Mutations in a minibinder against a DNA binding protein

The target was a DNA binding protein.

Target sequence: MPINLKIRKNEADKPKVKEIQDGYFFKRHNDVRIIRELESGVCCTIDLSDLSIRYYVNMQELKKMLSDWGSEVEIIRPKQANVNIGFEWRDAK

Starting minibinder: MARRIARITEVLVSIEGSGRIRLERPPGGVEIPAEVALARFRLIAEALARYAEAGARFRISPRRRRQ

Folding the sequences together gives this model.
């Protein structure tokens, strides 16, 4: 039954929560965060607009949170991502 | 000697296939202690370096403003 094979473009489909690895991003509304998995197994997410960080016990807990948000979340693969952050140095008062 | 602050002024994220995503900038920018900002930049850079052959890029762009 080859009919379904003509429609399946899984490699081109949108990324899903289960494939997330270190370096992936996710977007919800106007928030974009990069995902990091540290050597300890602890994960964190970093907001690209203000550099705030949030920690998770492990990748499974992070993935559960993202799954609970469902269609509000877009998963983004890191390849060909181009991130540019502009900033100024200044002295503290 | 003096403590330094990073004031985030703009963020541009471009992702092939998803189009360009420009994140909103808060009025007046976001201010973060320099050592915190550098640590966060390092975490981002280390992740994206693993995908550099696939085309991932991370740049930080310091802007020098005189008083």
């Amino acid at each position: 039954m080859p009919i379904n094979l003509k429609i399946r473009k899984n490699e081109a489909d949108k990324p899903k929560v289960k494939e997330i690895q270190d370096g992936y991003f996710f977007k919800r509304h106007n928030d974009v965060r990069i995902i990091r998995e540290l050597e300890s197994g602890v994960c964190c997410t970093i907001d690209l607009s203000d550099l705030s960080i949030r920690y998770y016990v492990n990748m499974q807990e992070l993935k559960k949170m993202l799954s609970d948000w469902g269609s509000e979340v877009e998963i983004i693969r890191p390849k060909q991502a181009n991130v540019n952050i502009g900033f100024e140095w200044r002295d503290a008062k | 000697m003096a403590r330094r602050i990073a004031r985030i002024t703009e963020v541009l994220v471009s992702i092939e296939g998803s189009g360009r995503i420009r994140l909103e900038r808060p009025p007046g920018g976001v201010e973060i202690p320099a050592e915190v900002a550098l640590a966060r930049f390092r975490l981002i850079a280390e992740a994206l370096a693993r995908y550099a052959e696939a085309g991932a890029r991370f740049r930080i762009s310091p802007r020098r403003r005189r008083q």

All structures and binding outcomes described here were computed, with no affinity measurements behind them.

The first design carried R3→F, in a binder loop where the arginine lay against target A92 and shared a backbone hydrogen bond with it. The mutation was predicted to be tolerated. Phenylalanine kept both interactions, suggesting that neither needed arginine, and the starting sequence remained the working design.

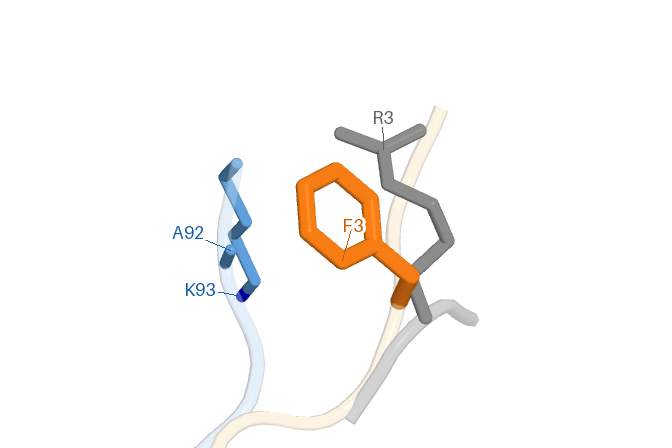
Binder R3→F beside target A92 and K93, with the old side chain in gray, the new one in orange and target residues in blue. The close-ups each come from a single predicted structure, whose polar contacts are dashed; the text goes by what most predictions agree on, which may be fewer bonds.

The next design combined E10→I, in the first strand, with A56→E, in a loop. E10 had paired with the backbone of target G86, while A56 only grazed target P78, Q80 and A81. The modelled interface deteriorated. I10 kept the pairing and E56 brushed target N82, but binder E46 lost its salt bridge to target R36. Disturbed helix contacts may have been responsible, though neither mutation was tested alone.

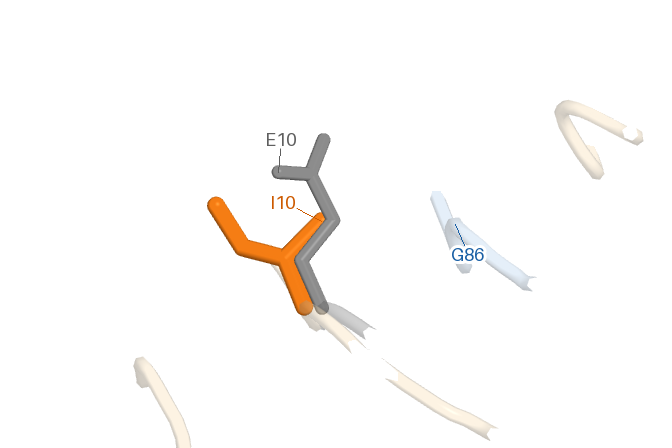
Binder E10→I beside target G86.

E16→I and L38→M altered a loop residue resting on target Q80 and a helix residue resting on target W89. Predicted binding was essentially unchanged. Both replacements kept the same partners, apparently offering nothing extra, and neither was retained.

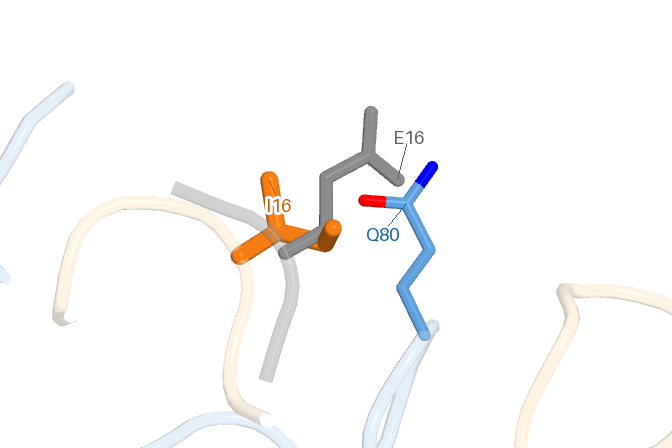
Binder E16→I beside target Q80.

L48→Q was paired with P62→W. In the binder helix, L48 had nestled among target F25, I34 and V83, while P62, in the fourth strand, met target F87. This design was predicted to bind more weakly. Q48 hydrogen-bonded to the backbone of target A81 but lost I34 and V83, whereas W62 added contact with target W89. A polar amide in a hydrophobic patch was a plausible cause, although the bulky tryptophan could have contributed.

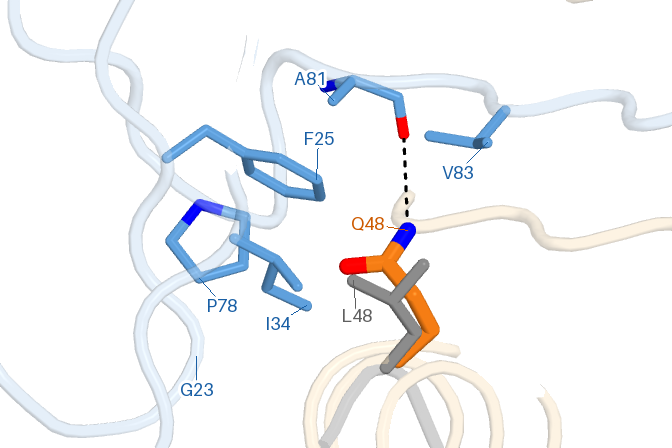
Binder L48→Q among target F25, I34, A81 and V83.

F41→N replaced a helix residue whose ring touched target L51, I85 and F87. By the model, the resulting design was less likely to bind. Of those partners, asparagine reached only F87, and it was probably too small and polar to cover this nonpolar surface.

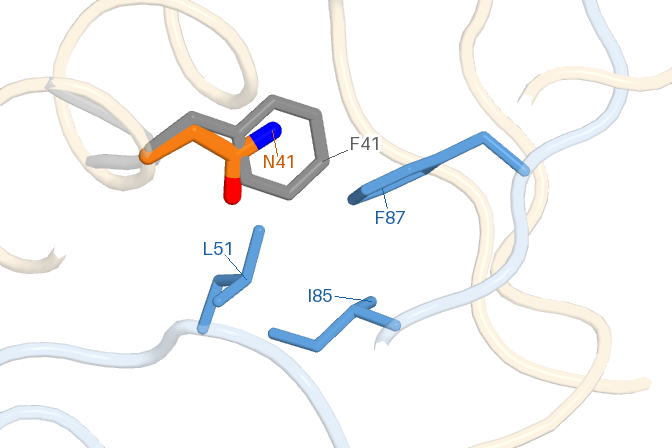
Binder F41→N among target L51, I85 and F87.

In the third strand, E31→D shortened a side chain that formed a salt bridge with target R90. The change was expected neither to help nor to hurt. Aspartate made no lasting contact with the target, implying that the bridge contributed little.

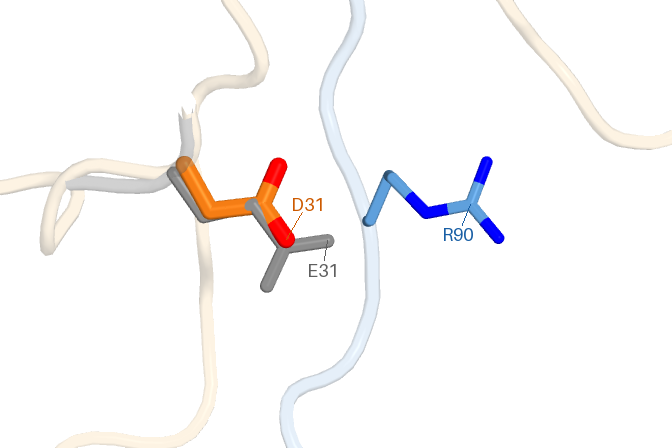
Binder E31→D beside target R90.

R57→F fell in the fourth strand, where arginine lay against target N82 and made backbone hydrogen bonds with target A81 and V83. The modelled interface was about as good as before. Phenylalanine preserved these contacts, consistent with a position that worked mainly through its backbone.

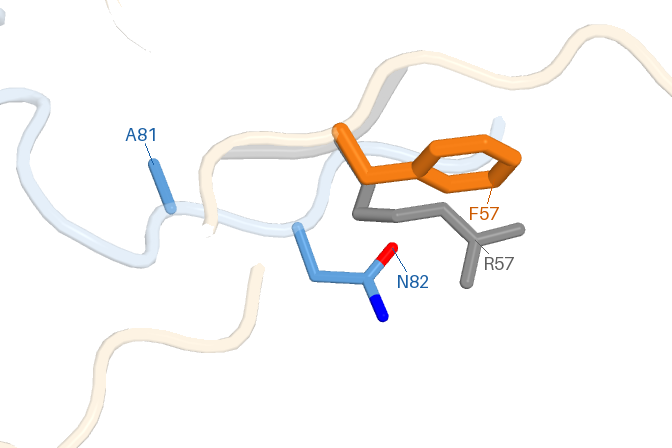
Binder R57→F beside target A81 and N82.

V13→S replaced a first-strand valine in contact with target V83. It was predicted to be tolerated. Serine only skimmed target L48, N82 and V83, so the valine's packing seemed dispensable.

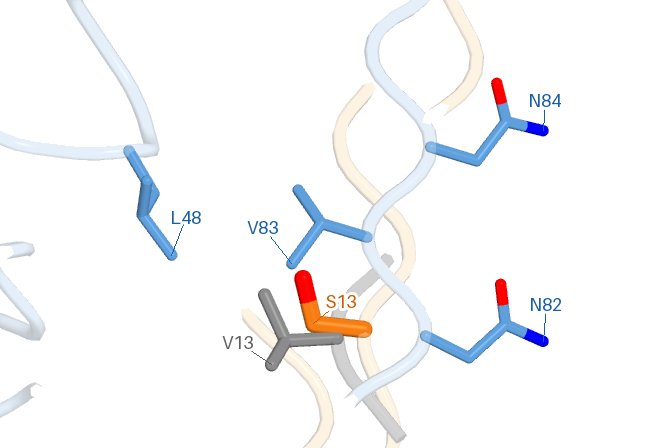
Binder V13→S near target L48, N82, V83 and N84.

Another design joined E24→H, at a loop position without stable target contact, to R59→H, at a fourth-strand position paired with the backbone of target V83 and I85. Predicted binding hardly moved. H24 stayed unengaged and H59 kept the pairing, which probably explained the lack of effect.

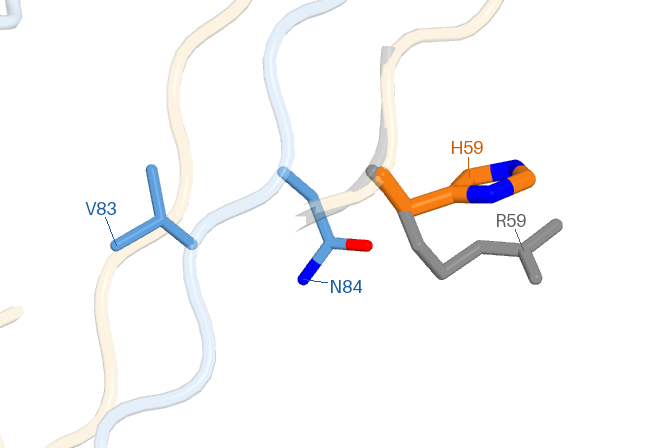
Binder R59→H beside target V83 and N84.

I8→V trimmed a first-strand side chain that leaned on target I85. The model found this design about as likely to bind. Valine touched target L51 instead, perhaps an even exchange of hydrophobic contacts. The working design was still the starting sequence.

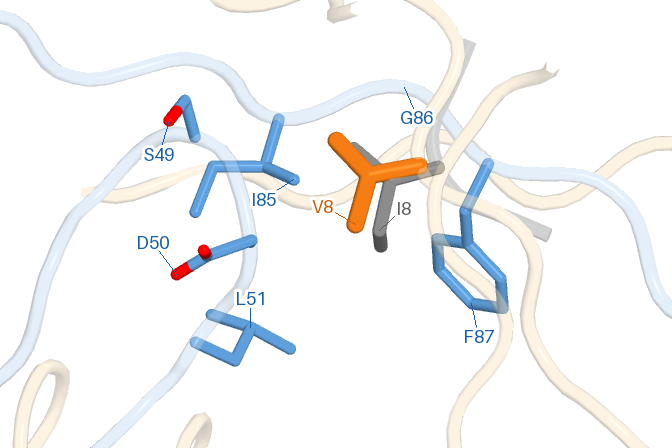
Binder I8→V near target L51, I85 and their neighbors.

G19→R added a long side chain to the second strand, where glycine had no regular partner on the target. The design was predicted to bind more tightly. R19 formed a salt bridge with target E74, which presumably outweighed its closeness to the positive charge of target K27. This became the working design.

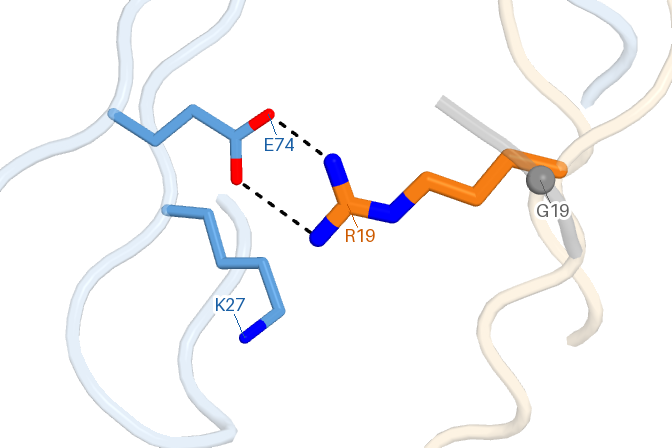
Binder G19→R beside target K27 and E74.

On that background, A34→R enlarged a helix residue that sat against target W89. The mutation was predicted to be damaging and was dropped. Arginine still touched W89, and the contacts offered no clear explanation.

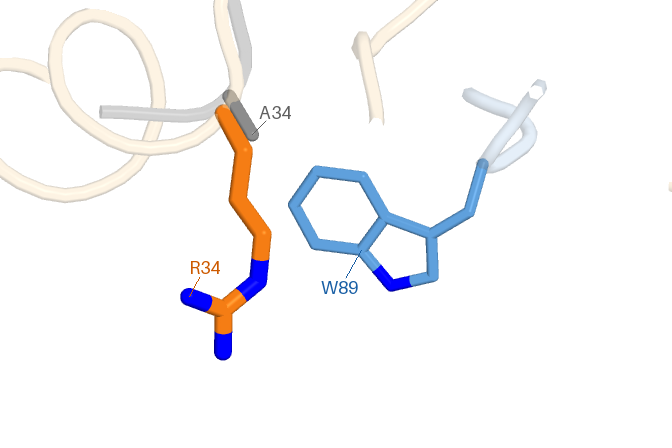
Binder A34→R beside target W89.

R25→I changed a loop residue that had made no persistent target contact. The modelled interface improved. Isoleucine settled against target S49, and binder I8 gained contact with target L51, suggesting that a compact nonpolar side chain seated this region better. I25 joined R19 in the working design.

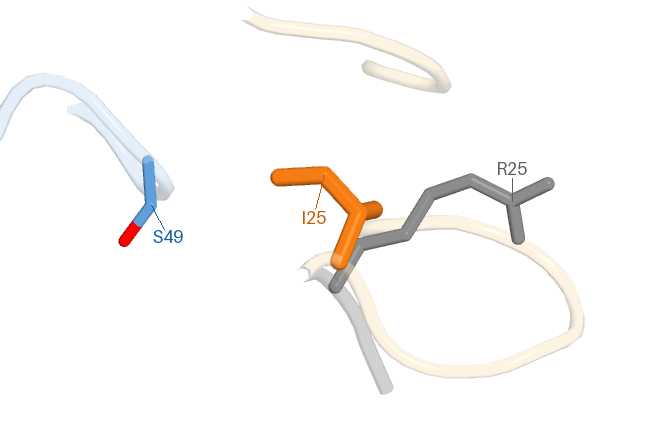
Binder R25→I beside target S49.

R59→S returned to the fourth-strand position paired with target V83 and I85. It was expected to make little difference and was not kept. Serine held the pairing and added a hydrogen bond to target N84. As with histidine, the backbone seemed to matter more than the side chain.

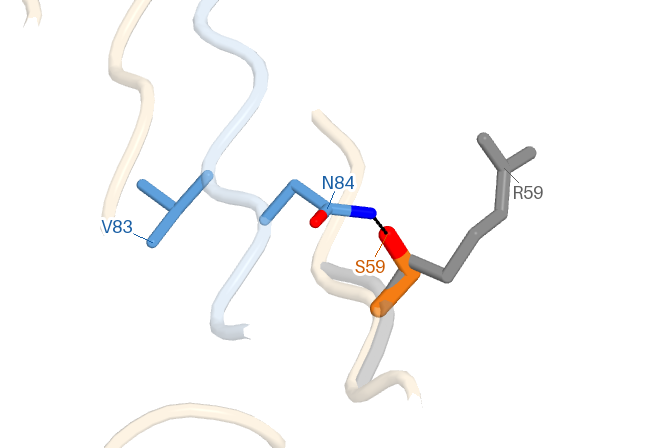
Binder R59→S beside target V83 and N84.

S14→Q lengthened a first-strand residue whose backbone was hydrogen-bonded to that of target N82. The mutation was predicted to be neutral, leaving the working design as it was. Glutamine kept that bond, and its extra length apparently found no partner.

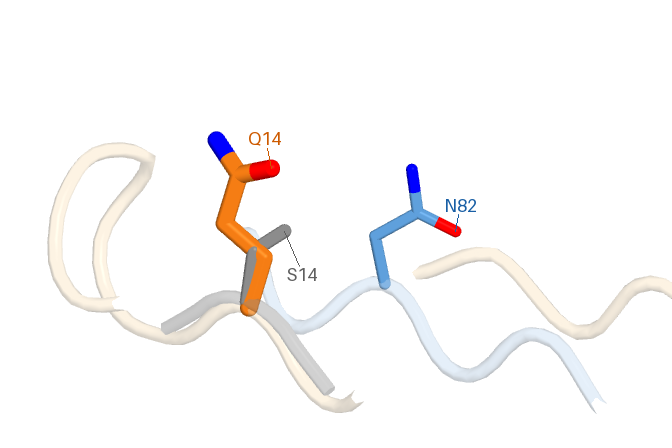
Binder S14→Q beside target N82.

E16→G was combined with I60→P. In the working design, loop residue E16 only brushed target K79 and Q80, and I60, in the fourth strand, rested on target F87. Together the mutations were predicted to be advantageous, and both were carried forward. G16 made a backbone hydrogen bond with target Q80, while P60 had only marginal contact with target I85 and F87. Glycine may have eased the loop into place, or proline may have stiffened the binder, but their effects were not separated. The Q80 bond had also appeared with E16 in designs that fared worse, so it did not require glycine.

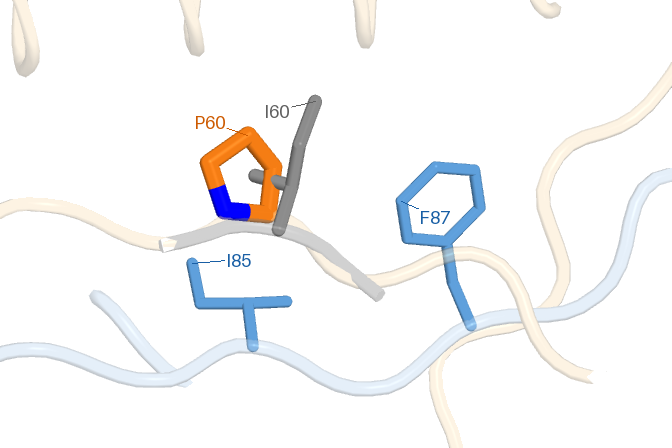
Binder I60→P beside target I85 and F87.

The best design overall carried E16→G, G19→R, R25→I and I60→P, and by the model it was far more likely to bind than the starting sequence.

Final minibinder: MARRIARITEVLVSIGGSRRIRLEIPPGGVEIPAEVALARFRLIAEALARYAEAGARFRPSPRRRRQ

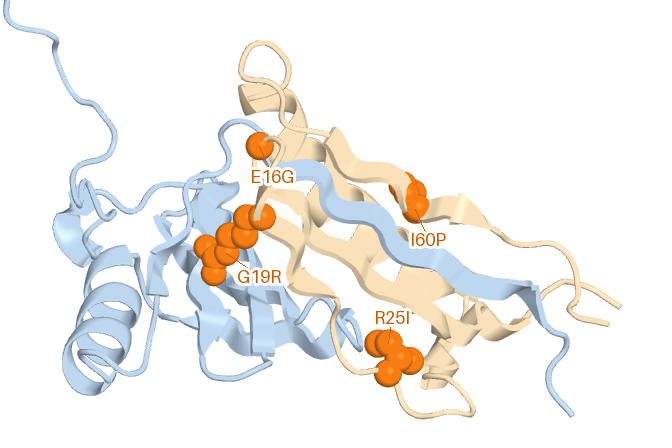
The final complex, with the target in pale blue, the binder in pale orange and side chains that differ from the start as orange spheres.

Taken together, the predictions favored a binder whose first and fourth strands paired with the target backbone along A81 to R90. Binder positions 14, 57 and 59 accepted other side chains while that pairing held. Hydrophobic cover came largely from the binder helix, with F41 on target L51, I85 and F87, and L48 on target F25, I34 and V83. Large nonpolar side chains appeared to suit both sites, with firmer evidence at position 41. The predictions also favored an arginine at binder position 19 within reach of target E74, an isoleucine at 25 against target S49, and G16 together with P60. They argued against a small polar residue at binder position 41, arginine at 34, and the pairs Q48 with W62 and I10 with E56.